# Fitting a nanobody to a helix and strand on a nucleoside deaminase

The site on this nucleoside deaminase from Paraburkholderia sediminicola posed a problem of mixed chemistry. A helix carrying alanines and leucines among charged residues lay beside a strand and a polar loop, so a binder had to cover nonpolar surface while accommodating charges and backbone groups. Every effect on binding described here comes from a computed assessment of a modelled structure, with nothing measured experimentally.

Target sequence: MTLDIATEPSQLGERDMALLRAAIALADESRRNGHHPFAAIVADEHGNVVASAGNNSMPPEGDPTQHAELVAAAKAARLLTPEALAKCTLFTSAEPCCMCAGAIYWCNIGRVVYALSEHRLLGLTGDHAENPTFSLPCREVFVRGQRHIDVVGPLLEDEAAGSHLGFWS

Starting nanobody (VHH): QVQLVESGGGLVQPRGSLRLSCAASGFISDFVMVSWYRQAPGKEREMVSTIIISTGAANYSDSVKGRFTISRDNAKNTVYLHMNSLKPEDTAVYYCNAIGIGFNPWGQGTQVTVSS

Co-folded model of the target and the binder:
């Protein structure tokens, strides 16, 4: 076993792994465009991509709430019914912060797959002023809600960390 | 809007080969990933292969590993699926999909039929 099946007990199919890798690649592209290296993809129950987003947290074009997960979830919510959204998966390059977890919950998305853990991310960002993390896991946010949200991660952490190398220093 | 157009499908005998093309109306380097999916009648669409455009890194479903090869030609803004050792169960409509920031176009599909 190598990178594809690290330590996660539940295994993703080939389709889900491909979409998680796409989110990681989008995070690299977000960085190349001058944004923070984060990205998210929402896919429906059949694997069709409904929405994607990079980070857009810097003014004047964006604002601090426009994290990749929030923007992607909001885009999907404008396109699909709550019933369809409940069958969607949000793939994200990094563990959602508590704000994004709230957005995912309110957008009725039923499943989250994330790559880089917030713990590992904090080790990369340190005390950088542009990323003052909450250290509140999305799982703790979701268990306070009134519906179940499936959470899978961390996965592919070394690969996902690559987008952040040299960015926060 | 960037459009994707598949071509190269057709009727082929078992153990035959085909090359599918997915041509983009814009620069393929604007995408981070291009993927081939297929859907046989009465079945769910399934992933066949993916390629990361910047690195050329490819991934394949177990059902096609060793038989299919995905590649890209950035100068032609095209992604290819080279299909070898074709089997009747490869019969499907093949779709390409691309993923970029804020856009994820699909092609209209191209039919591949493998018969004896």
């Amino acid at each position: 076993m190598t990178l594809d099946i690290a330590t996660e007990p539940s295994q993703l199919g080939e389709r889900d792994m491909a979409l998680l890798r796409a989110a990681i690649a989008l995070a690299d592209e977000s960085r190349r465009n001058g944004h923070h290296p984060f990205a998210a993809i929402v896919a429906d129950e059949h694997g069709n991509v409904v929405a994607s987003a990079g980070n857009n947290s810097m003014p004047p074009e964006g604002d601090p709430t426009q994290h990749a997960e929030l923007v992607a979830a909001a885009k999907a919510a404008r396109l699909l019914t709550p019933e369809a959204l409940a069958k969607c998966t949000l793939f994200t390059s990094a563990e959602p912060c508590c704000m994004c977890a709230g957005a995912i919950y309110w957008c009725n998305i039923g499943r989250v797959v994330y790559a880089l853990s917030e713990h590992r991310l904090l080790g990369l960002t340190g005390d950088h002023a542009e990323n003052p993390t909450f250290s509140l896991p999305c799982r703790e946010v979701f268990v306070r809600g009134q519906r179940h949200i499936d959470v899978v991660g961390p996965l592919l952490e070394d690969e996902a960390a690559g987008s952040h190398l040299g960015f926060w220093s | 809007q960037v459009q994707l157009v598949e071509s190269g499908g057709g009727l082929v005998q078992p153990r035959g080969s085909l090359r599918l093309s997915c041509a983009a109306s814009g620069f393929i380097s604007d995408f981070v990933m291009v993927s081939w999916y297929r859907q046989a009648p009465g079945k769910e669409r399934e992933m066949v292969s993916t390629i990361i455009i910047s690195t050329g890194a490819a991934n394949y479903s177990d059902s096609v590993k060793g038989r299919f090869t995905i590649s890209r030609d950035n100068a032609k803004n095209t992604v290819y699926l080279h299909m070898n050792s074709l089997k009747p169960e490869d019969t499907a409509v093949y779709y390409c999909n691309a993923i970029g920031i804020g856009f994820n176009p699909w092609g209209q599909g191209t039919q591949v039929t493998v018969s004896s």

Residues are numbered sequentially along each chain, without an antibody scheme. In the starting model, the nanobody's Val32 and Met33 in CDR1 lay against the target helix, while CDR3 reached across both helix and strand. Framework residues met the target's loop and the start of its helix. Each variant was compared with the template, meaning the best design up to that point.

## N59R in CDR2

With N59R, computed binding went down, and the change was dropped. The nanobody's Asn59 had only grazed the target's Glu14. Arginine lay against the target's Arg21 instead, bringing positive charges together, and their repulsion probably outweighed the added contact.

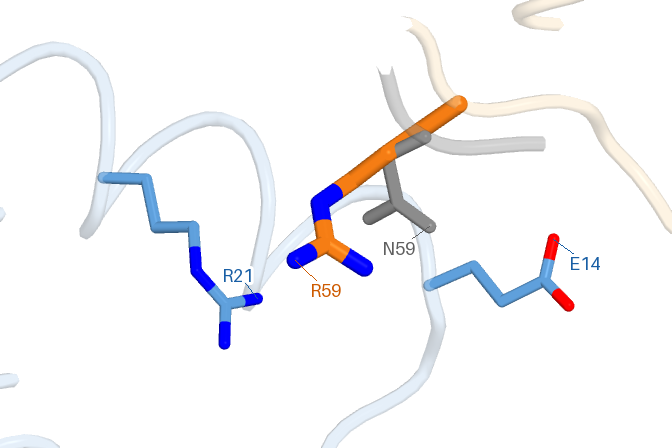
N59R near the target's Glu14 and Arg21, with the old side chain gray, the new one orange and target residues blue. The close-ups each come from a single predicted structure, whose polar contacts are dashed; only those that persist from model to model count as bonds in the text.

## N59I in CDR2

N59I ranked worse, so asparagine stayed. Isoleucine traded the faint touch on the target's Glu14 for nonpolar contact with its Ala18. Elsewhere, Ile99 lost the target's Ile41 and Trp106 lost its Asn48, suggesting that the local gain came at the expense of the wider fit.

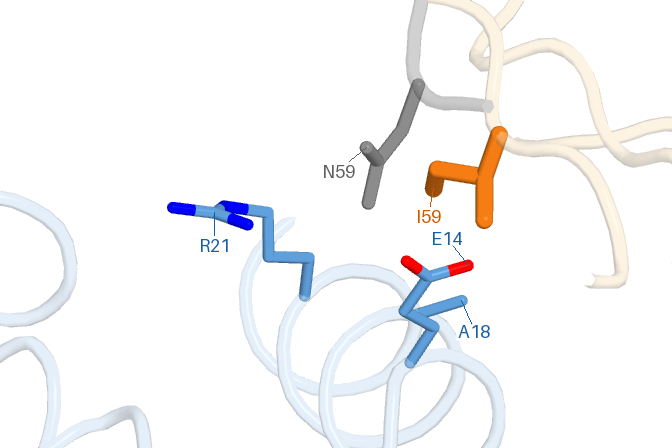
N59I with the target's Glu14, Ala18 and Arg21.

## I99F in CDR3

I99F left predicted affinity about the same and was not kept. Ile99 had nestled among the target's Leu26, Ile41 and Val49, and phenylalanine exchanged Leu26 for Ala22. Neighbouring binder residues gained contact with the helix, but Gly100 lost its backbone hydrogen bond to the target's Ser52. This hydrophobic patch apparently accepted a ring without rewarding it.

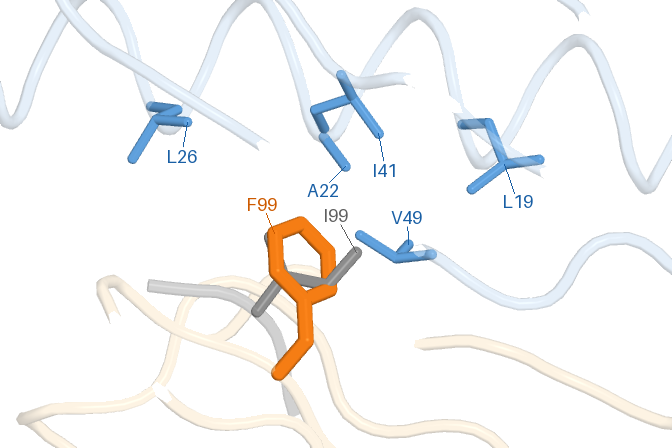
I99F among the target's Leu19, Ala22, Leu26, Ile41 and Val49.

## D30S in CDR1

D30S was predicted to improve binding and became the template. Neither aspartate nor serine made a lasting contact with the target, so the contacts did not explain the gain. Removing a negative charge or altering the preferred shape of CDR1 might have helped indirectly.

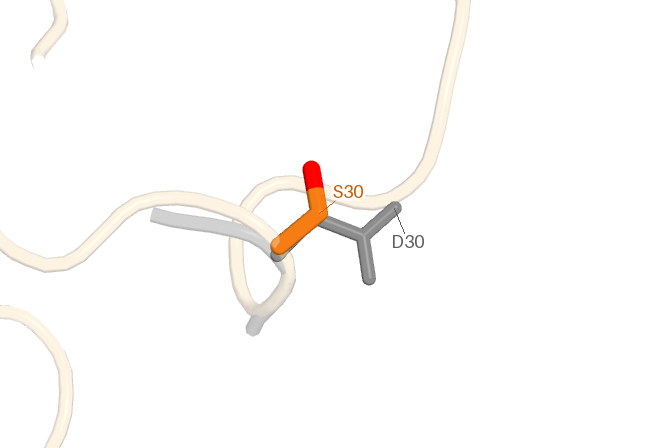
D30S, with no target residue near enough to draw.

## V32I in CDR1

V32I ranked far worse and was discarded. Val32 had rested against Ala25 and Leu26 of the target helix. The isoleucine variant could not be placed reliably on the target, so its contacts were unknown, and crowding by the extra carbon was only a possibility.

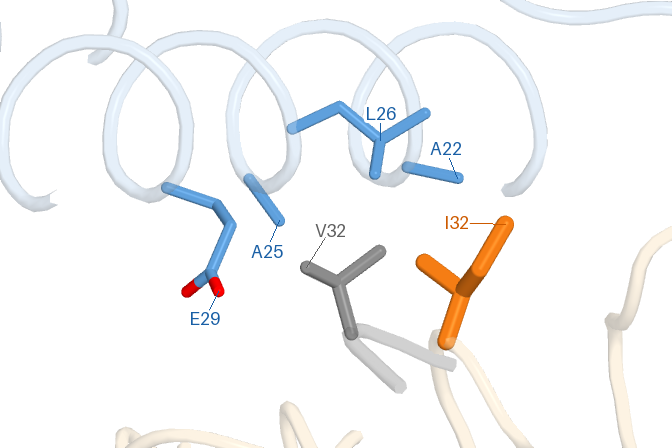
V32I with the target's Ala22, Ala25, Leu26 and Glu29.

## I52M in CDR2

Predicted affinity increased with I52M, which joined D30S in the template. The nanobody's Ile52 had no persistent partner, whereas the longer, more flexible methionine just reached the target's Arg21, Ala22 and Ala25. Framework Arg45 also regained a hydrogen bond to the target's Asn48, present in the starting model. Either could have contributed.

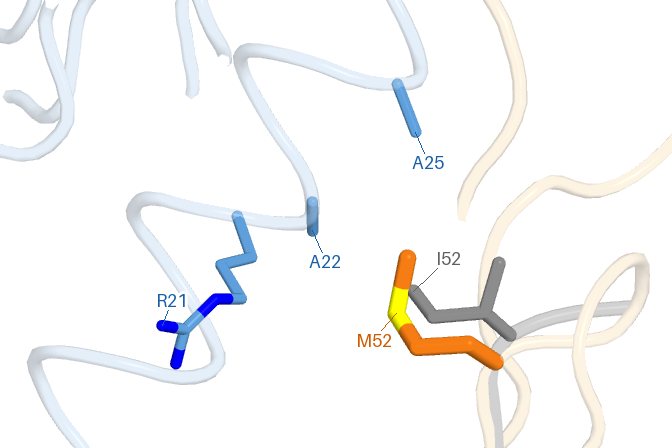
I52M beside the target's Arg21, Ala22 and Ala25.

## S30N in CDR1

Computed binding was essentially unchanged by S30N, and serine was retained. Neither side chain engaged the target consistently. Since both neutral residues served about equally, the earlier gain may have owed more to losing aspartate than to acquiring serine.

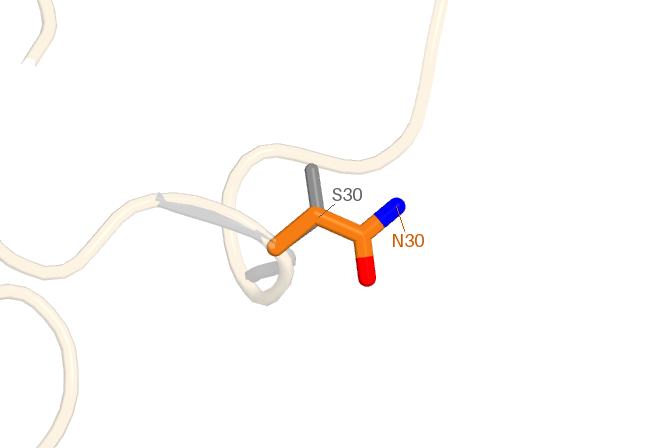
S30N, with no target residue within drawing range.

## N97Y in CDR3

N97Y was predicted to destabilize the complex severely and was rejected. Asn97 had brushed the target's Val49, while tyrosine pressed against it and hydrogen-bonded to its backbone. However, Asn104 lost its own bond to that backbone, Arg45 lost the target's Asn48, and Ile99 lost its Ile41. The nanobody's Asp62 also approached the target's like-charged Glu14. The bulky ring seemed to win its contacts by displacing established ones.

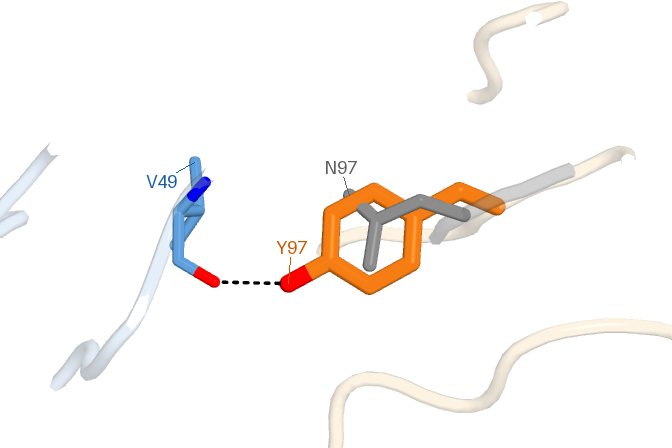
N97Y against the target's Val49.

## G102Q in CDR3

G102Q ranked about level with the template, which stayed as it was. In this template, Gly102 made a backbone hydrogen bond to the target's Lys75, and glutamine only skimmed that lysine and the target's Ser52. Ile101 gained the target's Gly54, Asn104 switched its hydrogen bond from Val49 to Ser52, and Arg45 lost Asn48. Gains and losses appeared to cancel.

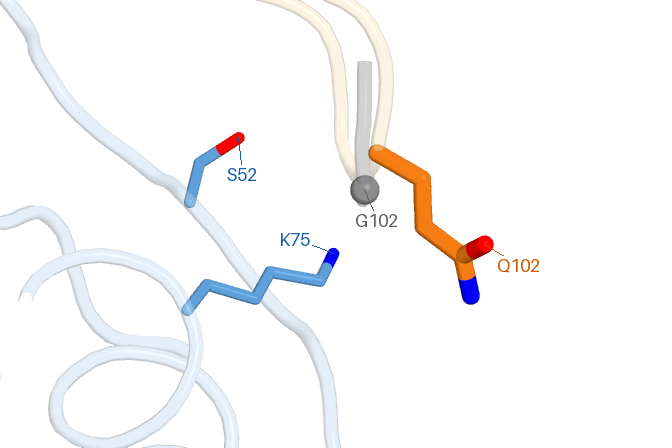
G102Q near the target's Ser52 and Lys75.

## N104K in CDR3

Computed binding went down sharply with N104K, and it was set aside. Asn104 had lain against the target's Val49 and hydrogen-bonded to its backbone, but lysine found no stable partner. Gly100 lost the target's Ser52, Ile101 its Ser30 and Trp106 its Asn48, despite new contacts from Met47 and Met52. The short amide probably anchored CDR3 in a way that a long, charged chain could not.

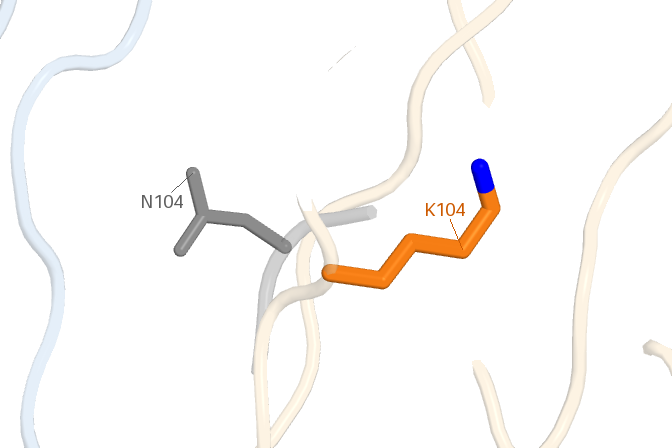
N104K, with the old binder overlaid on the new pose and no target residue close enough to show.

## T50I in CDR2

T50I was predicted to impair binding and was not carried forward. Isoleucine made firmer contact than threonine with the target's Ala18, while Arg45 lost the target's Asn48 and Asn104 moved its hydrogen bond from Val49 to Ser52. Those same shifts had accompanied G102Q without a net penalty, so the contacts did not fully explain the decline.

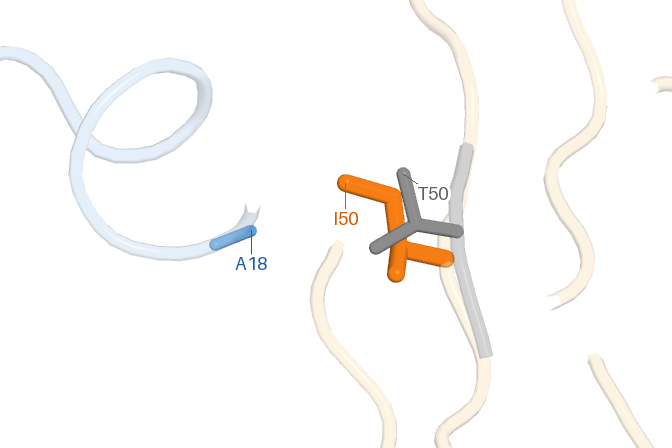
T50I beside the target's Ala18.

## V32I revisited

On the template containing Met52, V32I decreased predicted affinity steeply and was again discarded. This time isoleucine could be placed, keeping valine's contacts with the target's Ala25 and Leu26 and adding Glu29. Framework Glu44 gained a hydrogen bond to the target's His46, but Arg45 lost Asn48 and Asp62 neared Glu14. Together, the two results suggested that even slightly more bulk here disturbed how the nanobody sat on the helix.

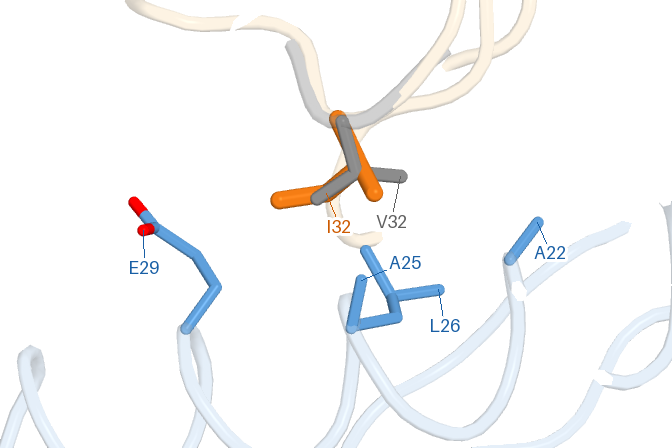
V32I among the target's Ala22, Ala25, Leu26 and Glu29.

## G100I in CDR3

G100I made no appreciable difference to computed binding, so glycine remained. Its backbone hydrogen bond to the target's Ser52 gave way to glancing contacts with Leu26 and Ser52. Asn104 left the Val49 backbone to bond with Ser52, and Met52 settled against the target's Ala22, which may have compensated.

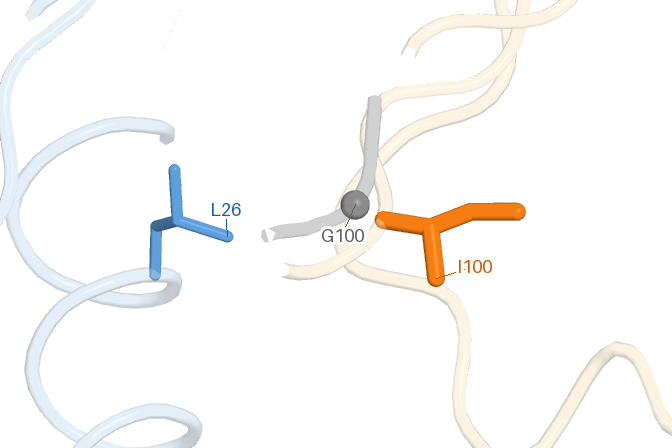
G100I next to the target's Leu26.

## F103S in CDR3

Predicted affinity held steady with F103S, which was not adopted. Both side chains made only marginal contact with the target's Ser52, implying that the ring contributed little. Asp62 approached the target's Glu14 here too, so that proximity alone was unlikely to explain the earlier large losses.

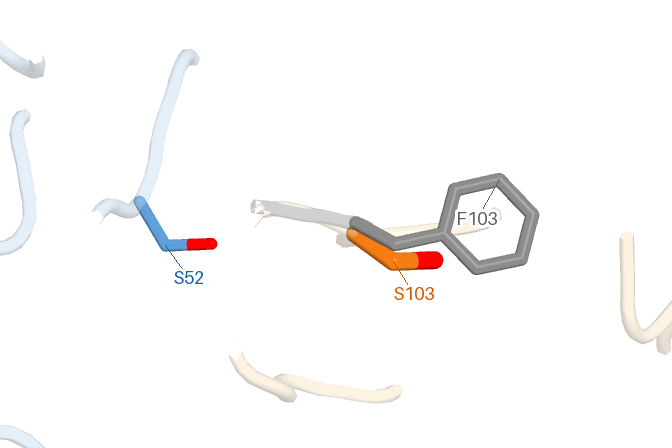
F103S near the target's Ser52.

## G102D in CDR3

G102D was predicted to stabilize the complex and entered the template. Aspartate preserved glycine's backbone hydrogen bond to the target's Lys75 and added a salt bridge to it. Asn104 gave up its bond to the Val49 backbone, bonding to the target's Ser52 and touching Ala51. Because neutral glutamine had brought no gain, charge pairing was the likeliest explanation.

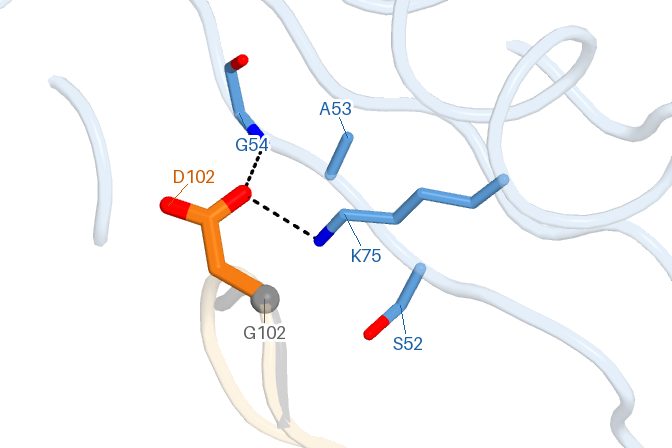
G102D with the target's Ser52, Ala53, Gly54 and Lys75.

## The resulting design

The best design combined D30S, I52M and G102D. It ranked far better than the start, and its interface was modelled with confidence.

Final nanobody: QVQLVESGGGLVQPRGSLRLSCAASGFISSFVMVSWYRQAPGKEREMVSTIMISTGAANYSDSVKGRFTISRDNAKNTVYLHMNSLKPEDTAVYYCNAIGIDFNPWGQGTQVTVSS

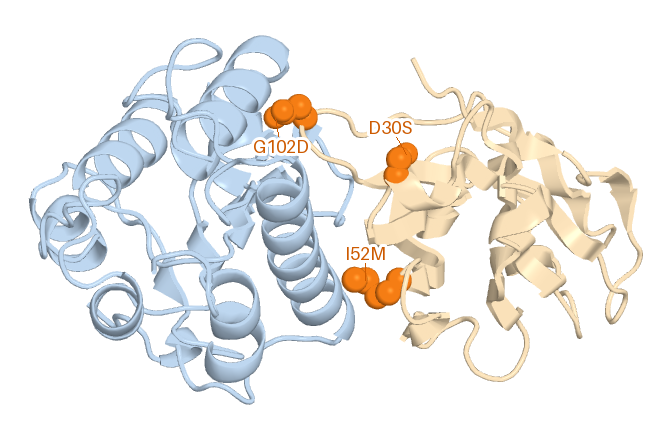
The final complex, with the target pale blue, the binder pale orange and side chains differing from the start as orange spheres.

## What this target wants from a binder

The predictions favored nonpolar side chains of measured size along the target helix: Val32 against Ala25 and Leu26, Met33 against Ala22, and Ile101 against Leu26, Glu29 and Ser30. Ile99 spanned the target's Leu26, Ile41 and Val49, with phenylalanine a tolerated alternative. Flexible methionine was preferred to isoleucine at binder position 52, and a neutral polar residue to aspartate at position 30.

Along the target strand, the models favored a short amide at binder position 104, accompanied by the Gly100 backbone bond to Ser52. Aspartate at 102 paired with the target's Lys75. In the framework, whose contacts were not varied directly, Lys65 paired with the target's Glu14, Met47 covered Arg15 and Leu19, and Tyr37, Glu44, Arg45 and Trp106 held the loop from His46 to Val49.

The predictions argued against enlarging Val32 or Asn97, putting lysine at 104, pointing arginine from 59 toward the target's Arg21, or placing isoleucine at 50 or 59 against its Ala18. A new local contact often failed to raise computed binding when established contacts elsewhere were lost.